Interviewer: An exposed beta strand offers backbone groups that need hydrogen-bond partners, next to side chains that are better shielded from water. How does a nanobody satisfy both on this DUF4399 domain-containing protein from a Chloroflexota bacterium?

The target sequence is: MTISVQWTGPELVPAANATRLEDYHLHYFLDEDATPYLNTSTLTPVPMGNPRIVHTANLQVPFEGVPAGSHTVTVMLSGSNHITVTPPLSAQVTFTAQ

The starting nanobody is: QVQLVESGGGLVQAGGSLRLSCAASGYTSDIARFGWFRQAPGKEREGVAAMTSNGRLKLYADSVKGRFTISRDKGKNTVYLQMDSLKPEDTATYYCAAADLGVTNPSDYHWGQGTQVTVSS

A model of the two together, with the target as the first chain:
């Protein structure tokens, strides 16, 4: 299963290659609640190391080995420090795995 | 107080095209994103396309990638779903949805009443 993103804006930059806070990348949340990271009052960075959260500049992300049933992917744009842009840019889609 | 009304559904042959419209009215200034969902009989509702209200971020489920396009007319408060290369598996009731800033749970979205799309083989 591959989630596809169309982005209109400055070219995305992987966090490992970033030199400025305005070097943006994406977070893909597979069945994870993104609400804490979209809160512009607390400015909470997206954590590393969760296999359900993909940090990437890629516009195509495969999700393999997902259990059968309904799944939701939320995508959000962040600066190189993994904190949401202000105002937040985020959207979500669902899919059913077999 | 936001109302969404879908239109443009119908019966179409496989391989054909339809364009769905979603007219938004009421207090729409707080809407942060729009989405198209579909539900076939006996299936769970699934979100197939979404976009931010400024159009900068668009997402597609794998099942519709390259065939469906979400777009918005900035001046008309209308969201579209262009559906090309339709398959019988696309047969469903299609719903437009909108989320206010900070809303992430689909049960809290604004929902339209749906429009039927039937794709015959």
């Amino acid at each position: 299963m591959t989630i596809s993103v169309q982005w209109t804006g400055p070219e995305l930059v992987p966090a490992a290659n970033a030199t400025r806070l305005e070097d943006y990348h994406l977070h893909y949340f597979l069945d994870e609640d993104a609400t804490p990271y979209l809160n512009t009052s607390t400015l909470t960075p997206v954590p590393m190391g969760n296999p359900r959260i993909v940090h990437t500049a890629n516009l195509q992300v495969p999700f393999e080995g997902v259990p059968a049933g309904s799944h939701t992917v939320t995508v959000m744009l962040s600066g190189s420090n993994h904190i949401t842009v202000t105002p937040p840019l985020s959207a979500q889609v669902t899919f059913t795995a077999q | 107080q936001v109302q969404l009304v879908e239109s443009g559904g119908g019966l179409v042959q496989a391989g054909g095209s339809l364009r769905l419209s979603c007219a938004a009215s009421g207090y729409t200034s707080d809407i942060a994103r729009f989405g198209w969902f579909r539900q076939a009989p006996g299936k769970e509702r699934e979100g197939v396309a979404a976009m931010t209200s400024n159009g900068r971020l668009k997402l597609y489920a794998d099942s519709v990638k390259g065939r469906f396009t979400i777009s918005r007319d900035k001046g008309k408060n209308t969201v579209y779903l262009q559906m090309d290369s339709l398959k019988p598996e696309d047969t469903a009731t299609y719903y437009c949805a909108a989320a206010d800033l900070g809303v992430t749970n689909p049960s809290d979205y604004h929902w339209g009443q749906g429009t039927q799309v039937t794709v015959s083989s």

Designer: Every structure and binding outcome here is computed, with no measurement to confirm it. Numbering runs sequentially along each chain, without an antibody scheme. Initially, the binder's CDR2 and adjoining framework pair backbones with target Ser4, Gln6 and Thr8. Binder Gly47 bonds to target Thr94, and CDR3 reaches target Thr35, Pro88 and Gln92. Each mutant is compared with the reference, the best design so far.

Interviewer: Take p.Gly55Pro in CDR2, where the glycine only grazes target Thr8. Is predicted binding tighter, looser or the same?

Designer: Much looser, and no reliable binding pose emerges. Glycine permits backbone angles that proline forbids, so the loop may lose the shape it needs.

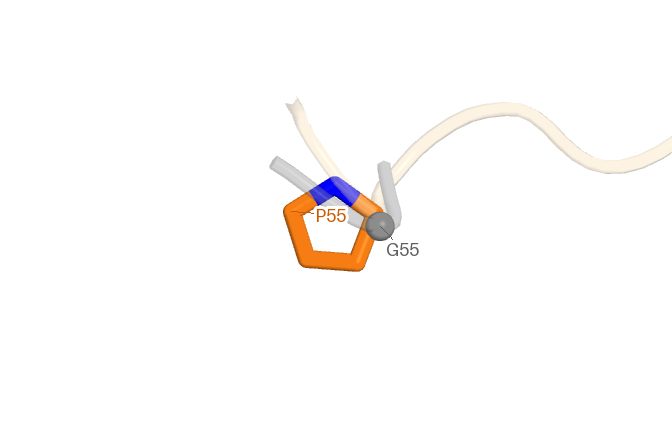
The p.Gly55Pro site, with no target residue near enough to draw; close-ups show old side chains in gray, new ones in orange and target residues in blue. The close-ups each come from a single predicted structure, whose polar contacts are dashed; only those that persist from model to model count as bonds in the text.

Interviewer: CDR2's Leu57 rests against target Ser90. Does p.Leu57Pro make a better or worse binder?

Designer: A far worse one by prediction, with no settled pose. Both its neighbours pair with the target backbone, and proline probably distorts that stretch.

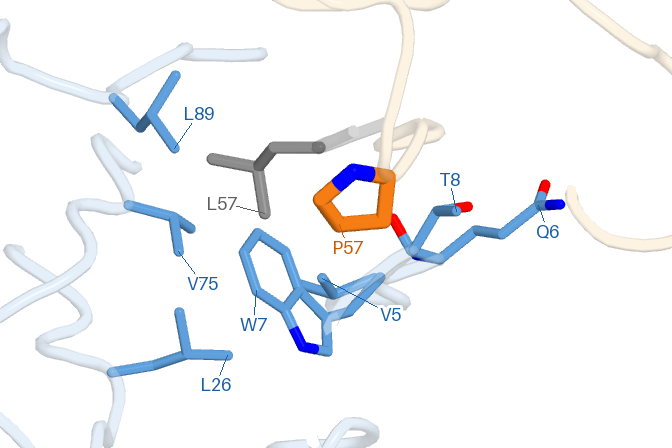
The p.Leu57Pro change overlaid on the reference pose, near target Val5, Trp7, Val75 and Leu89.

Interviewer: Evaluate p.Lys58Ile with p.Thr104Arg. CDR2's Lys58 pairs backbones with target Gln6 and lies against it, while CDR3's Thr104 touches and hydrogen-bonds to target Thr35.

Designer: This mutant is predicted to outperform the reference, and both changes are carried forward. The new residues keep those contacts, though binder Leu101 leaves target Pro88. Branched isoleucine suits a strand, and arginine brings positive charge near target Asp33. Either could help, but the pair doesn't tell us which.

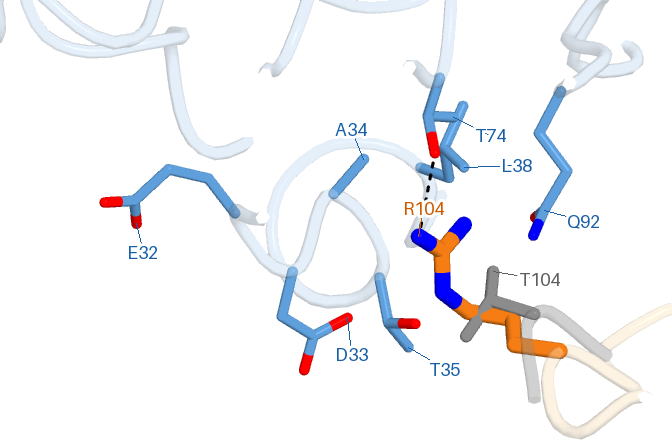
The p.Thr104Arg change, with target Glu32, Asp33 and Thr35.

Interviewer: Give a verdict on p.Arg33His in CDR1, where the arginine leans on target Ala91.

Designer: Tighter, in the prediction, so this becomes the reference. His33 keeps the Ala91 contact, and binder Thr52 now touches target Ser90. A compact, mostly neutral ring may fit beside that small nonpolar residue more easily than a long charged chain.

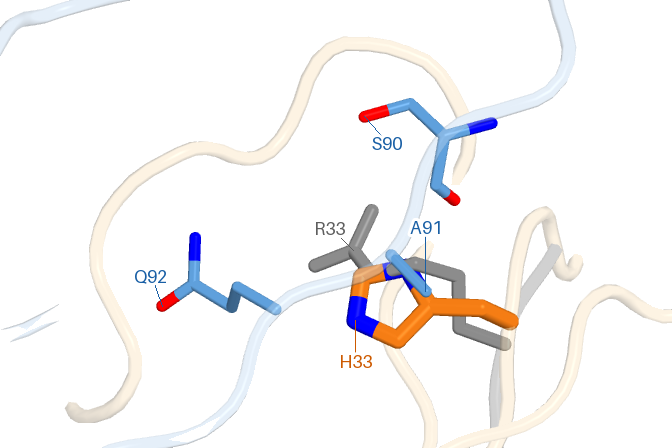
The p.Arg33His change, with target Ser90, Ala91 and Gln92.

Interviewer: In CDR2, Arg56 lies against target Trp7 and bonds to the Thr8 backbone, while Ile58 pairs with target Gln6. Do p.Arg56Tyr and p.Ile58Tyr make a better or worse binder?

Designer: A worse one, as modelled. Tyr56 adds contact with target Gly9, Pro10 and Leu89, and Tyr58 lies against Gln6. Both keep their backbone pairing, but arginine's additional bond to Thr8 goes, as does the pairing of binder Tyr60 with target Ser4. The rings may gain surface at one end of the strand by loosening the other.

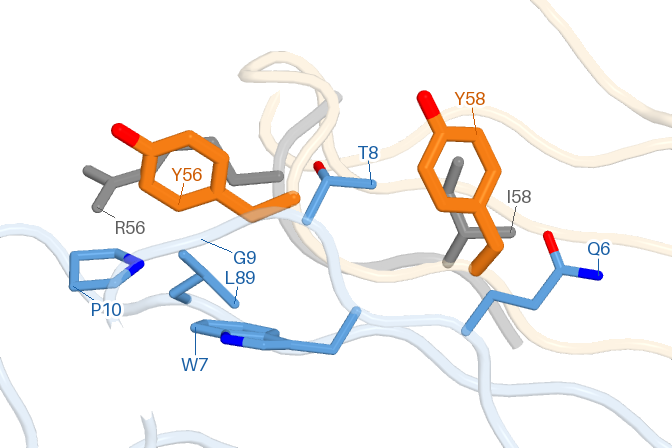
The p.Arg56Tyr and p.Ile58Tyr changes, with target Gln6, Trp7, Thr8, Pro10 and Leu89.

Interviewer: CDR3's Tyr109 hydrogen-bonds to target Gln92. How does p.Tyr109His compare with the reference?

Designer: It probably matches it in the prediction, so tyrosine stays. Histidine also bonds to Gln92, suggesting that either polar ring can serve.

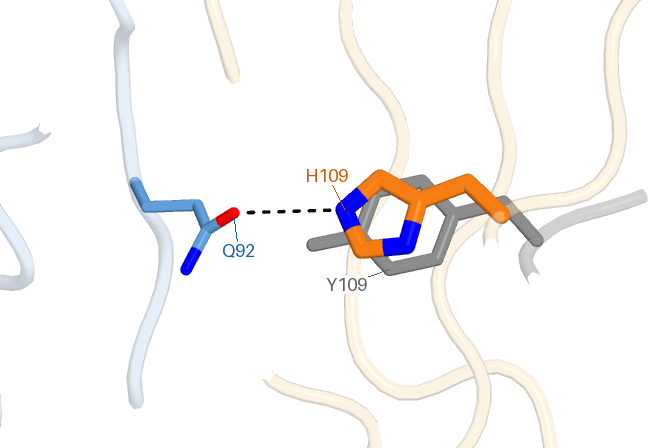
The p.Tyr109His change, with target Gln92.

Interviewer: Binder His33 touches target Ala91, and binder Ile58 pairs with target Gln6. With p.His33Phe and p.Ile58Pro, is binding tighter, looser or the same?

Designer: Far looser is the prediction, and the pose is uncertain. Proline has no amide hydrogen to offer a partner strand, making it a natural suspect, although phenylalanine may contribute.

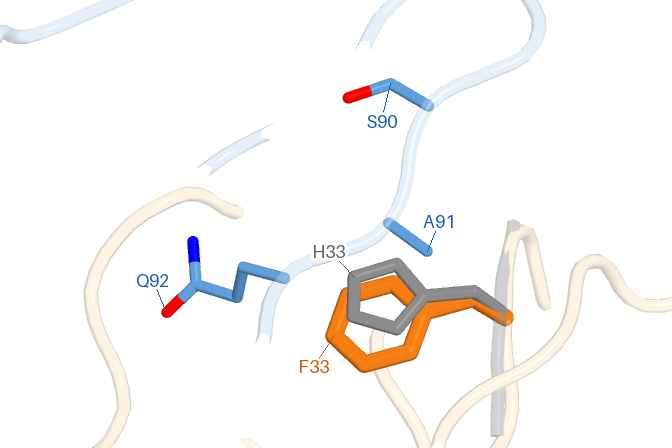
The p.His33Phe change overlaid on the reference pose, with target Ser90, Ala91 and Gln92.

Interviewer: CDR2's Ala50 sits just at the edge of contact with target Ala91, Gln92 and Val93. Is p.Ala50Gln better or worse?

Designer: Much worse, computationally, with no dependable pose. The space over that strand probably fits a methyl group but not a longer polar side chain.

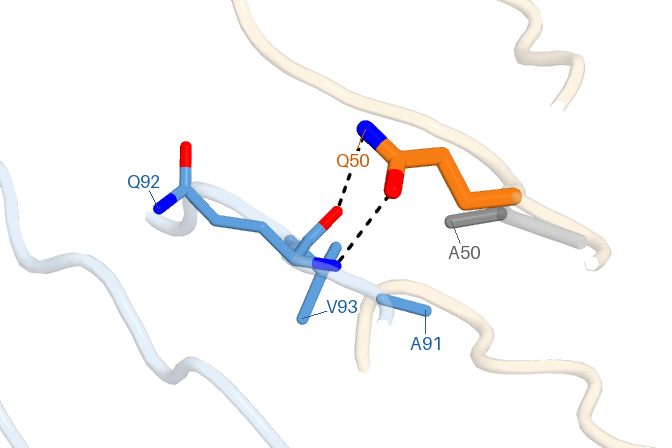
The p.Ala50Gln change, with target Ala91, Gln92 and Val93.

Interviewer: Evaluate p.Arg56Trp with p.Tyr109Glu. The binder's arginine meets target Trp7 and Thr8, and its tyrosine bonds to target Gln92.

Designer: The mutant is expected to underperform the reference. Trp56 spreads across the target from Trp7 to Pro10 and onto Leu89, but Glu109 finds no lasting partner. The additional Thr8 bond goes, binder Tyr60 unpairs from target Ser4, and binder His33 leaves target Ala91. These losses may outweigh the added surface, though neither change is isolated.

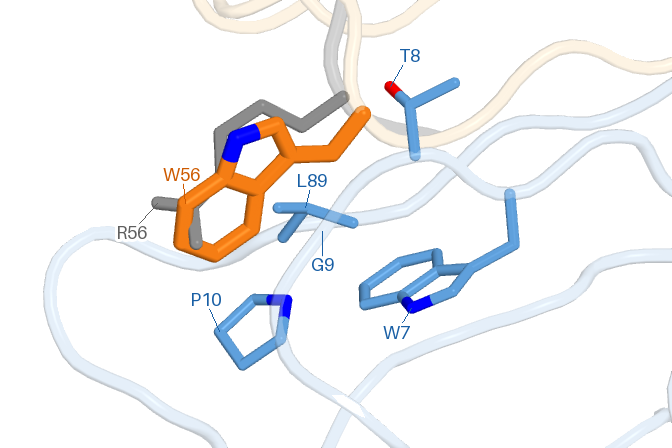
The p.Arg56Trp change, with target Trp7, Thr8, Gly9, Pro10 and Leu89.

Interviewer: CDR3's Pro106 only brushes target Gln92. What is the verdict on p.Pro106His?

Designer: About the same predicted binding, so proline stays. Histidine gains a hydrogen bond to Gln92, which may merely repay the cost of displacing water and losing proline's rigidity.

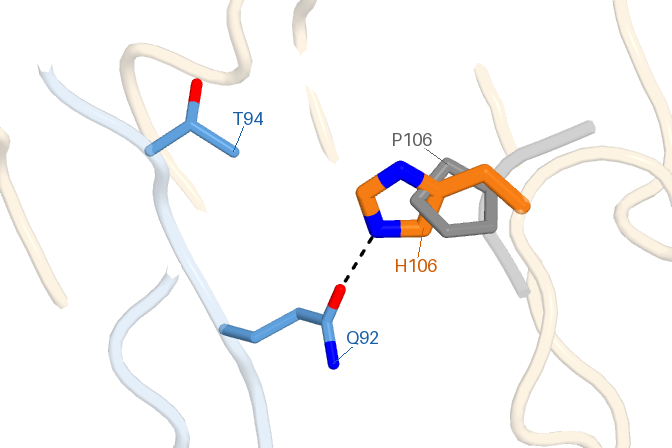
The p.Pro106His change, with target Gln92 and Thr94.

Interviewer: Consider p.Arg56Tyr with p.Ile58Phe, at the binder positions that pair with target Thr8 and Gln6. Better or worse?

Designer: Worse, the prediction says. Tyr56 again reaches target Gly9, Pro10 and Leu89, and Phe58 lies against Gln6. Binder Tyr60 loses its Ser4 pairing, and binder Gly47 loses a bond to target Thr94. The Ser4 loss accompanies every aromatic replacement of Arg56, which suggests that position is responsible, although it never changes alone.

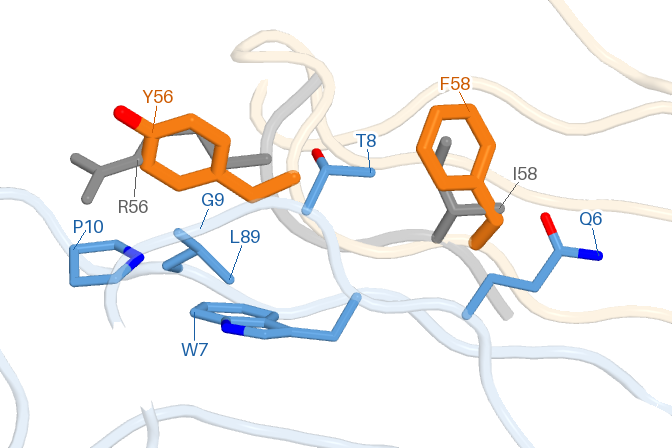
The p.Arg56Tyr and p.Ile58Phe changes, with target Gln6, Trp7, Thr8, Pro10 and Leu89.

Interviewer: How do p.Ala50His and p.Asn54Trp compare with the reference? In CDR2, the alanine skims target Ala91 through Val93, and the asparagine hardly reaches target Leu89.

Designer: They are predicted to fall far short, without a credible pose. Crowding at position 50 would fit the glutamine result, but the tryptophan could also be disruptive.

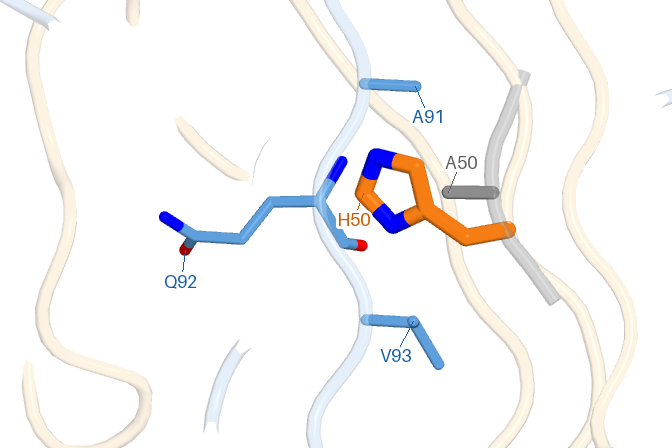
The p.Ala50His change, with target Ala91, Gln92 and Val93.

Interviewer: CDR2's Leu59 nestles against target Val75, Ala91, Gln92 and Val93, and binder Tyr109 bonds to Gln92. Your verdict on p.Leu59Pro with p.Tyr109Arg?

Designer: Much looser predicted binding, and no clear pose. Proline would remove leucine's cover from a largely hydrophobic patch and could bend the pairing strand. Arginine's share can't be separated out.

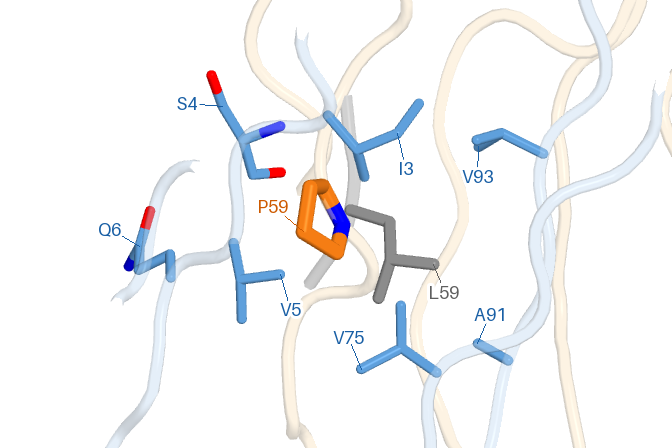
The p.Leu59Pro change overlaid on the reference pose, with target Val5, Val75, Ala91 and Val93.

Interviewer: Does p.Tyr109Leu alone, replacing that partner of target Gln92, make a better or worse binder?

Designer: A far worse one in the modelling, with no trustworthy pose. Leucine's side chain can't hydrogen-bond. Yet the Glu109 mutant loses that bond and still docks, so the missing bond doesn't fully explain so large a drop.

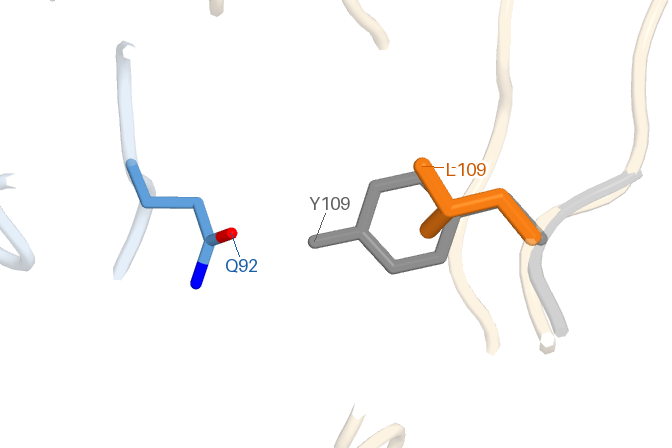
The p.Tyr109Leu change overlaid on the reference pose, with target Gln92.

Interviewer: Evaluate p.His33Leu with p.Ala50His. Binder His33 rests on target Ala91, and binder Ala50 lightly meets Ala91 through Val93.

Designer: The mutant is predicted to underperform badly. It does dock, with Leu33 on Ala91 and His50 against Gln92 and Val93. However, binder Gly47 loses a bond to target Thr94, binder Thr52 leaves target Ser90, and binder Arg104 loses the salt bridge to target Asp33 that it makes in the current reference. Bulk at position 50 may wedge the surfaces apart, though leucine could share the blame.

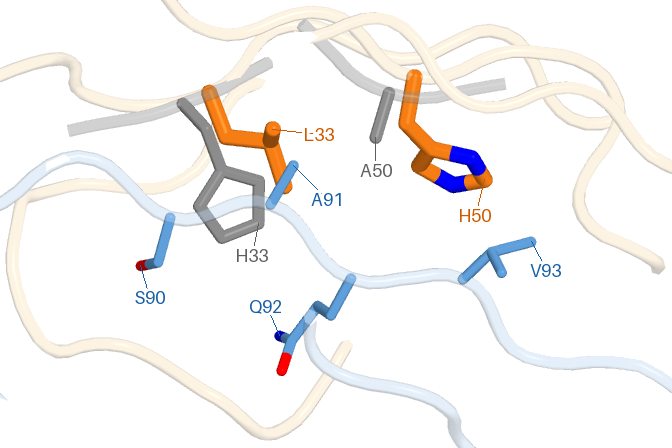
The p.His33Leu and p.Ala50His changes, with target Ser90, Ala91, Gln92 and Val93.

Interviewer: Now p.His33Phe with p.Tyr109Val, at the binder's contacts with target Ala91 and Gln92. Tighter, looser or the same?

Designer: Much looser is expected, and the pose is unresolved. Both positions lose their polar groups. Valine may share leucine's difficulty at 109, so phenylalanine's own effect remains unknown.

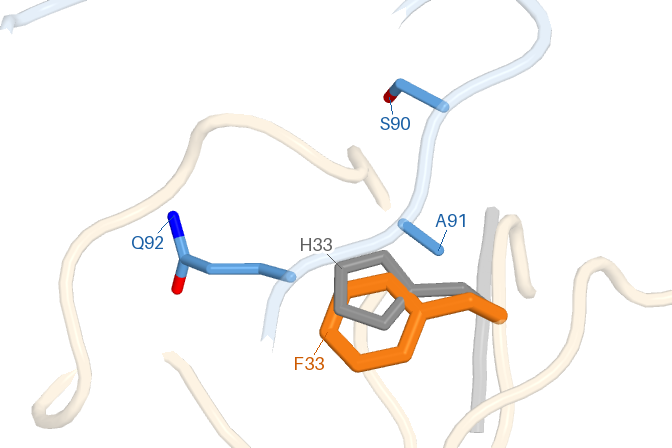
The p.His33Phe change, with target Ser90, Ala91 and Gln92.

Interviewer: Binder His33 meets target Ala91, and CDR2's Thr52 lies against target Leu89 and Ser90. Do p.His33Leu and p.Thr52Met make a better or worse binder?

Designer: A far worse one, by computation, with no convincing pose. Methionine may be too long for threonine's space, or histidine's polarity may matter. The pair leaves that open.

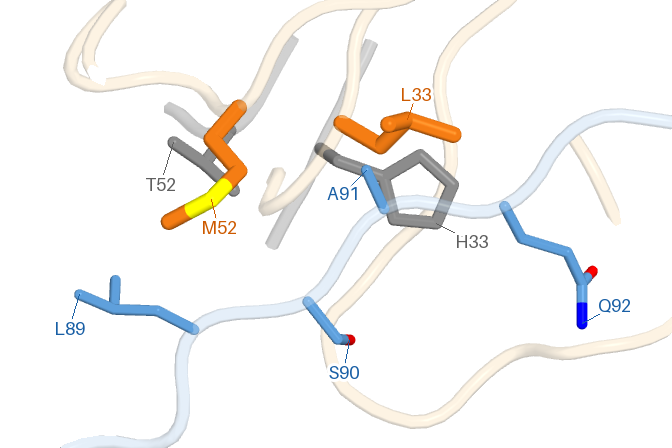
The p.Thr52Met and p.His33Leu changes, with target Leu89, Ser90, Ala91 and Gln92.

Interviewer: Which design is best overall?

Designer: The one carrying p.Arg33His, p.Lys58Ile and p.Thr104Arg. It is predicted to bind far better than the start, with a confidently modelled interface.

Its sequence is: QVQLVESGGGLVQAGGSLRLSCAASGYTSDIAHFGWFRQAPGKEREGVAAMTSNGRLILYADSVKGRFTISRDKGKNTVYLQMDSLKPEDTATYYCAAADLGVRNPSDYHWGQGTQVTVSS

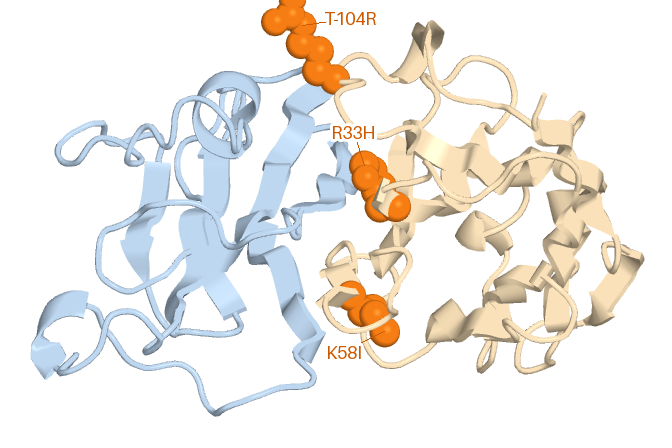
The final complex, with the target in pale blue, the binder in pale orange and side chains differing from the start as orange spheres.

Interviewer: What does this target want from a binder?

Designer: The predictions favor intact backbone pairing: binder Arg56, Ile58 and Tyr60 with target Thr8, Gln6 and Ser4, and binder Gly47 with target Thr94. Binder Leu57 and Leu59 supply hydrophobic cover around target Val75, with Leu59 extending to Ala91 and Val93.

Around that core, they favor a small residue at binder position 50, histidine over arginine at 33, and a hydrogen-bonding ring, tyrosine or histidine, at 109 facing target Gln92. Binder Thr52 fits against target Leu89 and Ser90. Binder Arg104 complements target Asp33, though its benefit is never separated from that of Ile58.

They argue against proline in and beside the pairing strand, bulk at 50 and aliphatic side chains at 109. Mutants with aromatics at 56, or with leucine or phenylalanine at 33, also fare worse, but always alongside another change. Extra contact appears to be a poor trade when it costs backbone pairing.